The binder covers a surface of ribosomal protein S18-alanine N-acetyltransferase from Leeia that is made of strands, neighbouring loops and part of a helix, where hydrophobic side chains lie among charged and polar ones. It is a 90-residue minibinder and meets this surface through its helices 3 and 4.

Target sequence: MKLQKLTDRWLDNLIELDAAASEWPWLRTQYLGSFEHHDAVYGWVDRDTLCGLAVVQYVLDEANLLNFAIAAEYQGQGFGKHWMQCVIQEARDKHASQTMFLEVRAGNAAAIKLYTRSGFVQTGLRKAYYPARNGREDAICMSLIMSDNLVTLEPAHG

Starting binder sequence: SDERRERLFRELEKLVDFVREVVGDDEELYEQFLALLAEFLRSGESEMKRNGRALLRFSMREMVPDLDPEDRIQMLRLMNSFEKALEKVQ

Modelled complex:
């Protein structure tokens, strides 16, 4: 599994993957905005097929995971954790990030499970943060401390 | 050097304008931001990066978590652009 920084030539692939994989996919305009404003858009690409995506923004020693998805056919098989580890490692090694933050819809049990298994912990709750079909949905705020002592996606030594 | 400094202040102006738009009604928070901005604007060359980073860290800790999702993304972009310009000074 190899992390690649994507250009806007992948726009249609990003939209297609997200729409098939996510209940609340990003809009085309959100991806265009990320490319225009130089957000880090990453892909897991296998033989020209986009299998996973992540959108990350870096400020100081912090990373903000704005979007994350795995193609539907790879879900529930451990590939999401491996892809997340690639994204975390990129942030730590190439951007000197010490902490990664994200927000996730409280009803997105699959994503919360993935983030928890990847070492994220809940740090807060924001009531009525996301728009939803019939009102608004809470966000769970999560963070991962990426110091050498705390970033453990493979506790194989144990 | 003059071009890098001019770009830095252009990126700062964009950030300040957006902060005023989204948190200007919170007088206490906005006054705290303005105090850090004033420290940055008074910086000599040896202090500029430190004071610019302090402004960014305050914004990240005290403002970004409370913004709506769209505003949060835009704030982080403006902060990143300012930081990039700040790193190029000197």
């Amino acid at each position: 599994m190899k992390l690649q920084k994507l250009t806007d030539r992948w726009l249609d692939n990003l939209i297609e993957l997200d729409a098939a994989a996510s209940e609340w996919p990003w809009l085309r305009t959100q991806y265009l905005g990320s490319f225009e404003h130089h957000d880090a858009v990453y892909g897991w690409v296998d033989r020209d097929t986009l299998c996973g995506l992540a959108v990350v923004q870096y400020v100081l020693d912090e990373a903000n995971l704005l979007n994350f998805a795995i193609a539907a056919e790879y879900q529930g098989q451990g590939f999401g954790k491996h892809w997340m580890q690639c994204v975390i490692q990129e942030a730590r090694d190439k951007h000197a990030s010490q902490t990664m933050f994200l927000e996730v819809r409280a009803g997105n049990a699959a994503a919360i499970k993935l983030y928890t298994r990847s070492g994220f912990v809940q740090t807060g709750l924001r009531k009525a943060y996301y728009p939803a079909r019939n009102g608004r949905e809470d966000a769970i705020c999560m963070s991962l401390i990426m110091s050498d002592n705390l970033v453990t996606l493979e506790p194989a030594h144990g | 050097s003059d071009e890098r400094r001019e770009r830095l202040f252009r990126e700062l102006e964009k950030l300040v304008d957006f902060v005023r738009e989204v948190v200007g009604d919170d007088e206490e928070l906005y006054e705290q931001f303005l105090a850090l901005l004033a420290e940055f604007l008074r910086s000599g060359e040896s202090e500029m990066k430190r004071n610019g980073r302090a402004l960014l860290r305050f914004s990240m800790r005290e403002m970004v978590p409370d913004l709506d999702p769209e505003d949060r993304i835009q704030m982080l972009r403006l902060m990143n652009s300012f930081e990039k310009a700040l790193e190029k000074v000197q």

All structures and outcomes are computed rather than measured, with each effect drawn from a comparison of predicted interfaces. Every swap is made in the binder, on the best design so far, called the current lead.

## Variant 1: Q74→M

Q74, in helix 4, only grazes target H37. For the Q74→M variant, predicted binding improves, and it becomes the current lead. Methionine packs against H37, probably because its flexible, nonpolar chain fits the ring better than an amide does.

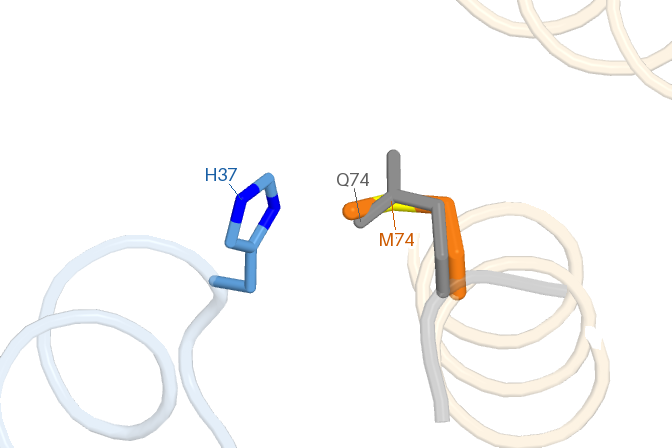
Q74→M beside target H37, with the old side chain gray, the new one orange and the target's residue blue. Only one of the repeated predictions is pictured each time, with dashes for its possible hydrogen bonds; the text counts only contacts that most of the models share.

## Variant 2: E83→Q

E83, in helix 4, rests on target L60 and hydrogen-bonds to its backbone. With E83→Q, the modelled strength of binding shrinks. Glutamine keeps these contacts and adds packing on target V59, so the cost may lie in a neutral amide accepting the bond less strongly than a carboxylate.

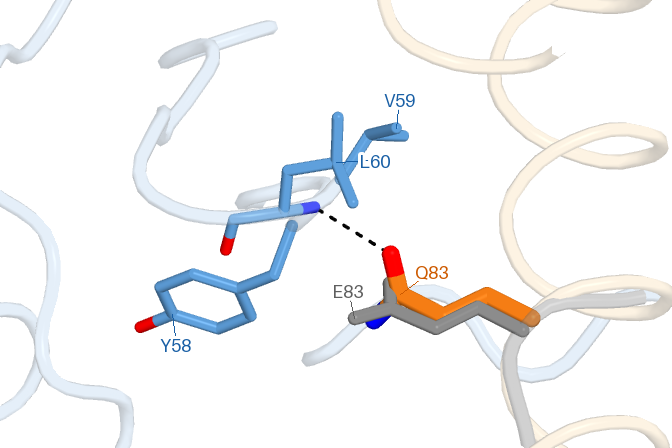
E83→Q with target Y58, V59 and L60.

## Variant 3: R77→Q

R77, in helix 4, lies against target G33, H37 and D39, with a hydrogen bond to S34 and a salt bridge to D39. For R77→Q, predicted affinity relative to the current lead falls sharply. Glutamine touches H37 and hydrogen-bonds to D39, while binder M74 loses its packing on H37. The site appears to need arginine's reach and charged head.

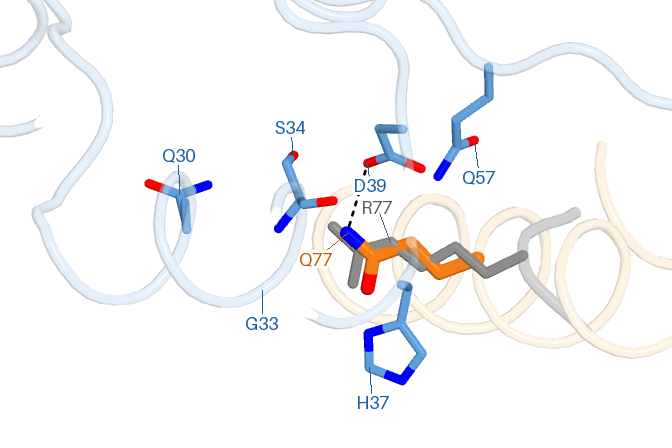
R77→Q with target G33, S34, H37 and D39.

## Variant 4: K84→I

K84, in helix 4, makes only glancing contact with target H38. With K84→I, computed binding worsens. Isoleucine finds no stable partner on the target, and the contacts do not explain the loss.

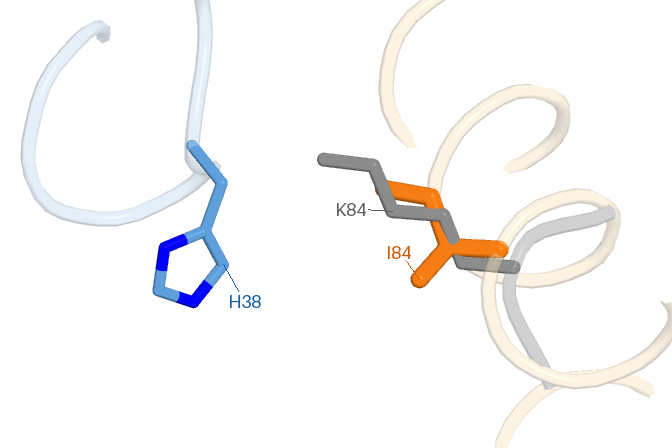
K84→I with target H38.

## Variant 5: P69→F

P69 begins helix 4 and sits against target Y129. For the P69→F variant, the predicted strength of binding persists, and the current lead keeps proline. Phenylalanine meets the same tyrosine, so the larger ring seems to add little.

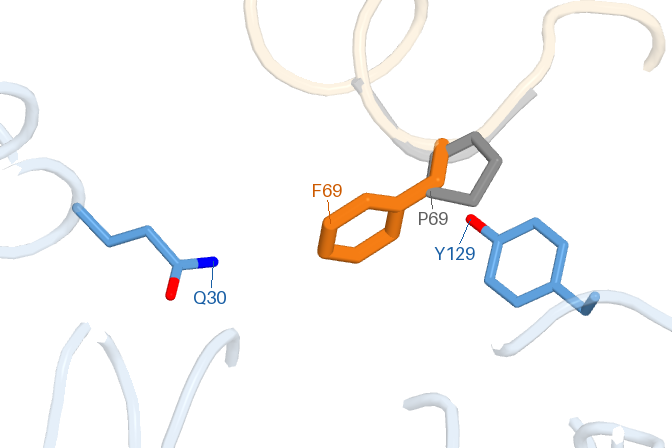
P69→F with target Q30 and Y129.

## Variant 6: R57→I

R57, in helix 3, contacts target L60 and forms a salt bridge with target D61. For R57→I, expected affinity falls. Isoleucine still reaches L60, but the salt bridge goes and binder M60 loses its contact with that leucine. The missing charge pair is a likely cause.

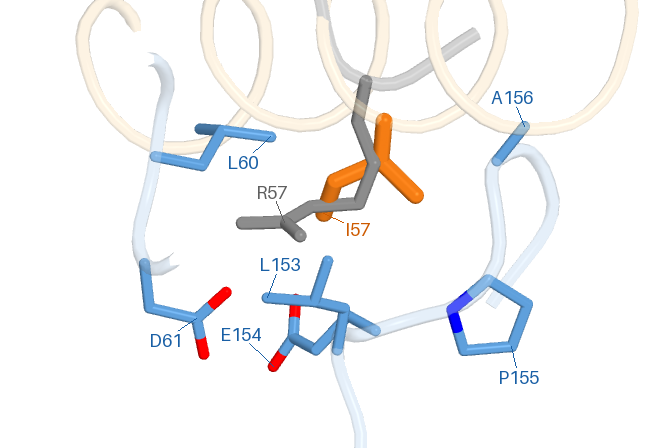
R57→I with target residues including L60 and D61.

## Variant 7: E83→Y

E83→Y replaces the glutamate that touches target L60 and bonds to its backbone. Predicted binding worsens greatly. Tyrosine lies against target V59 and L60 without the hydrogen bond. New contacts elsewhere, with target V59, E103 and Y129, apparently cannot compensate.

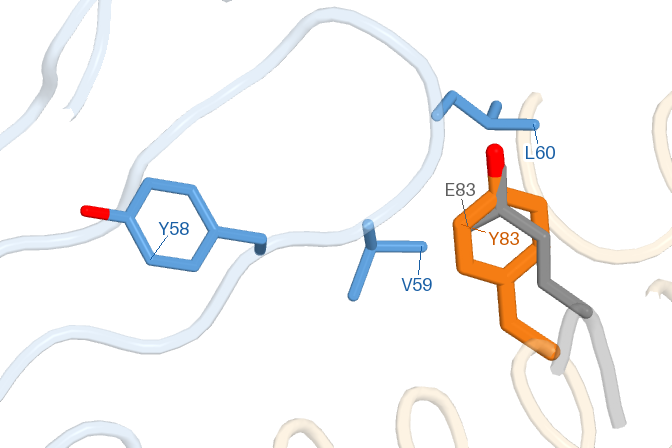
E83→Y with target Y58, V59 and L60.

## Variant 8: L76→E

L76, in helix 4, nestles against target Q57 and N64. With L76→E, the computed strength of binding shrinks drastically. The binder can no longer be placed reliably on the target, plausibly because burying a charge against these strands is costly.

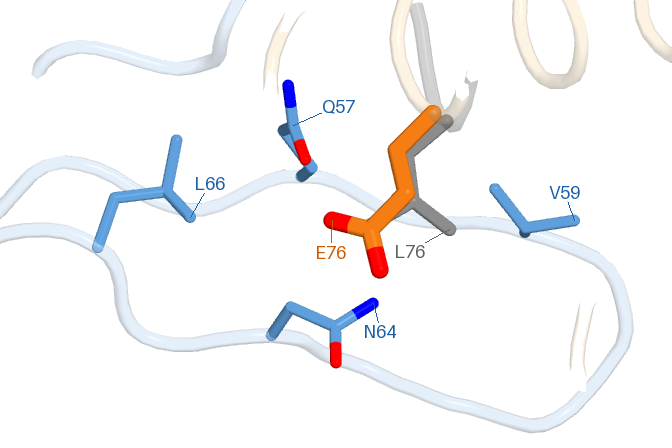
L76→E with target Q57, V59, N64 and L66.

## Variant 9: M60→H + L76→K + M79→L

Binder M60, in helix 3, covers target V59, L60 and E62. In helix 4, L76 touches target Q57 and N64, and M79 touches target V59. With the three swaps together, predicted affinity falls.

Histidine keeps its neighbours and adds a hydrogen bond to E62, lysine trades N64 for V59, and leucine stays on V59. Binder N80 gains contact with target Y58, but binder R53, R57 and R77 lose their links to target L60, D61 and S34, respectively. Polar groups may unsettle the packed centre, though no single swap can be blamed.

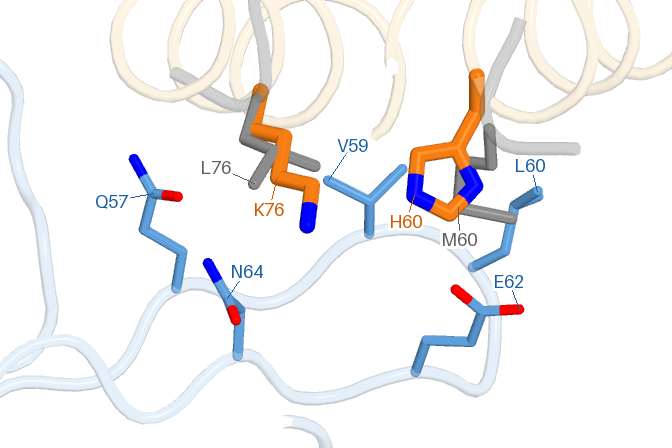
M60→H + L76→K with target Q57, V59, L60, E62 and N64.

## Variant 10: R77→K

R77→K keeps a positive charge where arginine pairs with target D39 and contacts G33, S34 and H37. Modelled binding worsens severely, and no dependable bound arrangement emerges. Charge alone seems insufficient, since lysine lacks the flat guanidinium group that can both pack and donate hydrogen bonds.

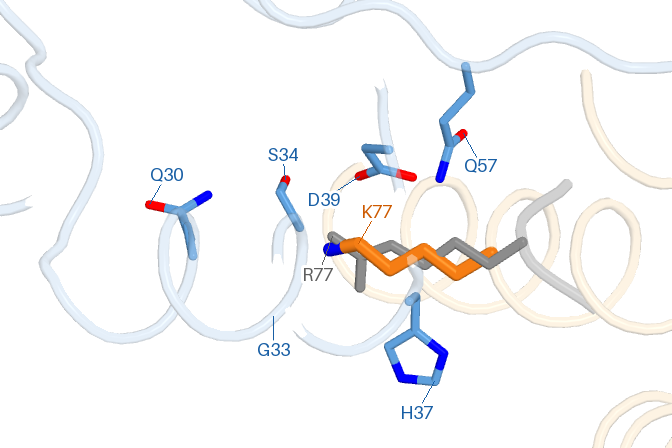
R77→K with target G33, S34, H37 and D39.

## Variant 11: D66→E + R77→A + E83→R

D66, at the end of helix 3, brushes target R126, while R77 pairs with target D39 and E83 bonds to the backbone of target L60. For this variant, the predicted strength of binding shrinks greatly, and the binder's placement becomes uncertain. The swaps at 77 and 83 are plausible causes, given the single variants there, but neither is isolated here.

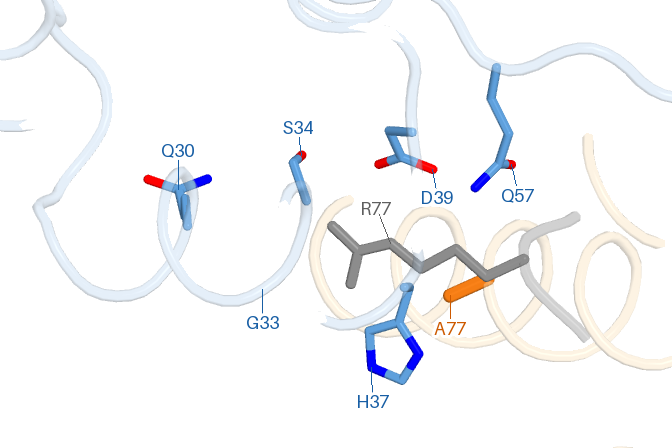
R77→A with target G33, S34, H37 and D39.

## Variant 12: R72→K

R72, in helix 4, forms a salt bridge with target E103 but lies near the like charge of target R126. For R72→K, predicted affinity rises, giving a new current lead. Lysine keeps the bridge and packs against E103, and binder D66 and L67 gain backbone hydrogen bonds to R126. The smaller charged group probably eases repulsion and lets R126 settle against the binder.

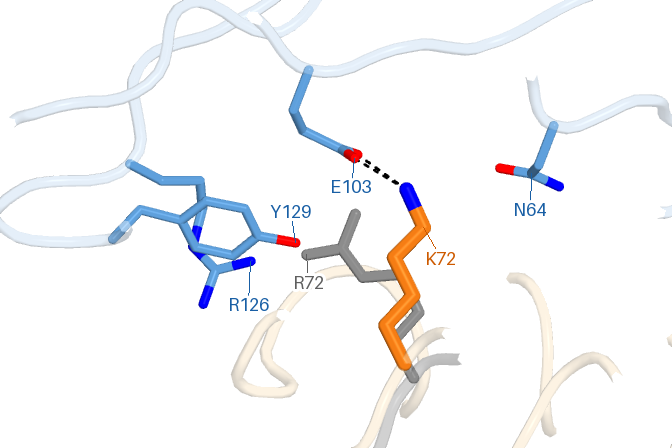
R72→K with target N64, E103, R126 and Y129.

## Variant 13: E83→L

In the current lead, E83 still rests on target L60 and bonds to its backbone. With E83→L, computed binding worsens greatly. Leucine touches target V59 and L60 but cannot make the bond. Binder L56 also leaves target L60, and binder N80 loses a hydrogen bond to the backbone of target Y58. Hydrophobic contact seems a poor substitute for this polar anchor.

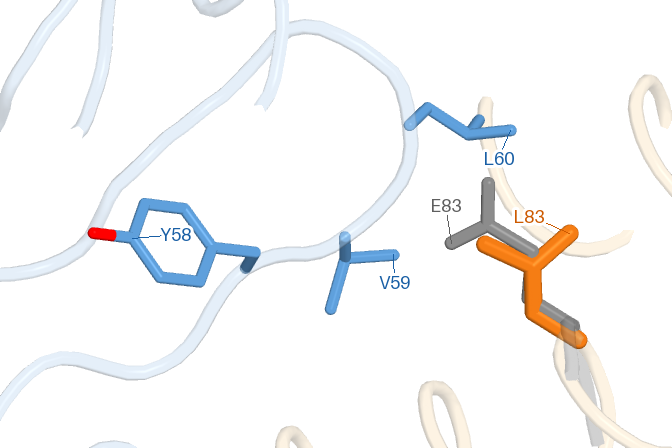
E83→L with target Y58, V59 and L60.

## Variant 14: E83→Q

E83→Q is repeated with binder K72 present, from the same contacts with target L60. The modelled strength of binding shrinks. Glutamine again keeps the backbone bond and touches target V59 and L60, which supports a role for the charge itself.

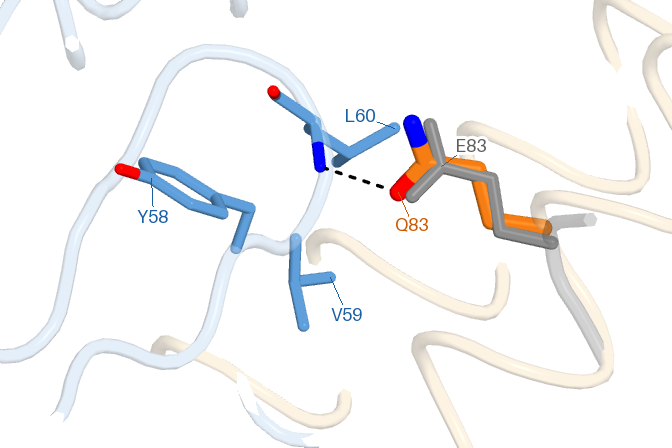
E83→Q with target Y58, V59 and L60.

## Variant 15: M60→L + V64→I + D68→G

Binder M60 covers target V59, L60 and E62. V64, also in helix 3, has no lasting target contact, and D68, in the following loop, skims target Y129. For this variant, predicted affinity rises, and all three swaps enter the current lead.

Leucine keeps methionine's partners, isoleucine makes no lasting contact, and glycine lightly touches target R126 and Y129. Binder D66 loses its backbone bond to R126. These contacts do not explain the gain, which cannot be assigned to one swap.

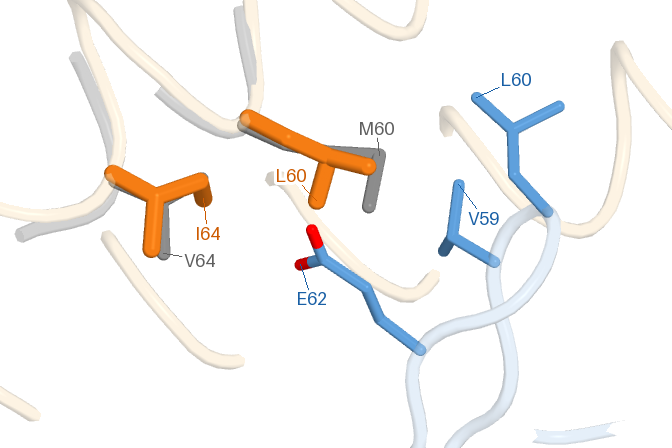
M60→L + V64→I with target V59, L60 and E62.

## Variant 16: L56→F + R57→F + K72→R

L56 and R57, in helix 3, both lean on target L60, and R57 pairs with target D61 and E62. K72 engages target E103 and N64. With these swaps, predicted binding worsens greatly.

F56 has no stable target contact, F57 touches target V59 and L60 without salt bridges, and R72 sits near target R126 with no bridge to E103. Binder L60 loses its packing, although binder P69 gains target Y130. Added bulk and lost charge pairing may both contribute.

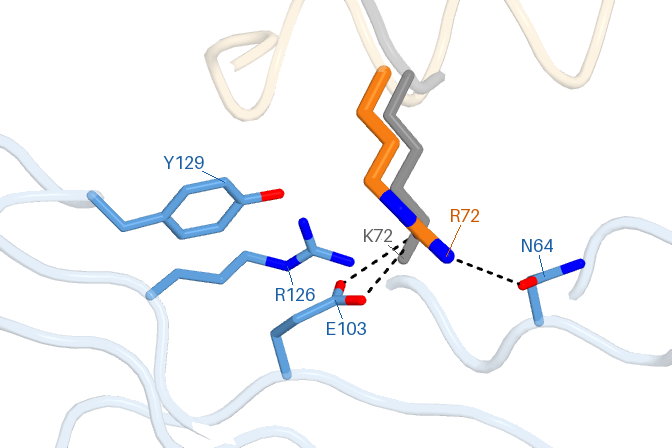
K72→R with target N64, E103, R126 and Y129.

## Variant 17: R53→F

R53, in helix 3, lies along target L60. For R53→F, the expected strength of binding persists, and the swap is not kept. Phenylalanine makes the same contact, while binder K72 loses its hydrogen bond to target N64. Position 53 appears to contribute packing more than charge.

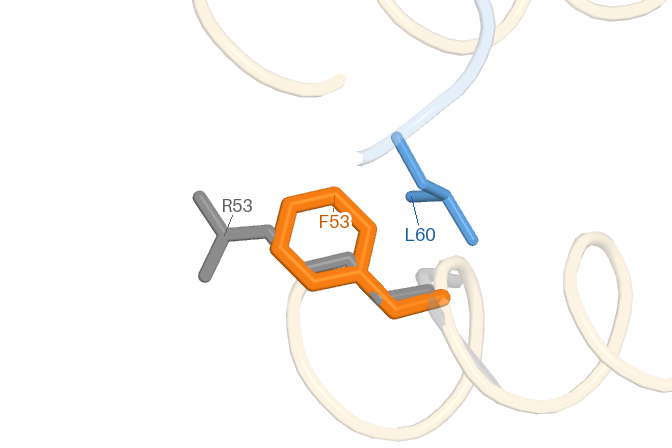
R53→F with target L60.

## Variant 18: L60→H

Binder L60 sits on target V59, L60 and E62. For L60→H, predicted affinity relative to the current lead falls steeply. Histidine hydrogen-bonds to target E62 and N64 and touches E62 and F101, while binder K72 loses its bond to N64. The new polar contacts probably fail to repay the lost packing on target V59 and L60.

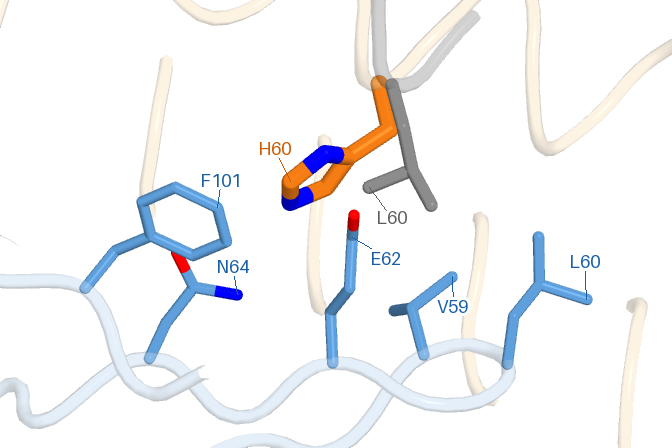
Binder L60→H with target V59, L60, E62, N64 and F101.

## What the predictions favor

The best design is variant 15, which carries M60→L + V64→I + D68→G + R72→K + Q74→M. It is predicted to bind far better than the start, and its interface is modelled with confidence.

Final binder sequence: SDERRERLFRELEKLVDFVREVVGDDEELYEQFLALLAEFLRSGESEMKRNGRALLRFSLREMIPDLGPEDKIMMLRLMNSFEKALEKVQ

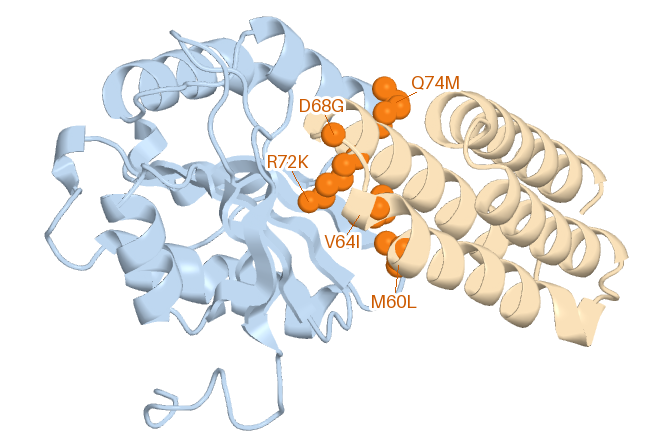
The final complex, with the target pale blue, the binder pale orange and side chains that differ from the start as orange spheres.

The predictions favor a nonpolar centre ringed by specific polar anchors. Binder L56, L60 and M79 cover the patch formed by target V59 and L60, binder L76 rests on target Q57 and N64, and binder M74 covers target H37. Around them, the favored anchors are arginine at 77 for target D39, glutamate at 83 for the backbone of target L60, arginine at 57 for target D61 and E62, and lysine at 72 for target E103. Binder positions 53 and 69 accept phenylalanine without clear gain.

The predictions disfavor replacing binder R77, even with lysine, or trading the charged anchors at 57 and 83 for hydrophobic packing. They also argue against a charge at 76, histidine at 60, isoleucine at 84, and arginine at 72, where target R126 lies close by.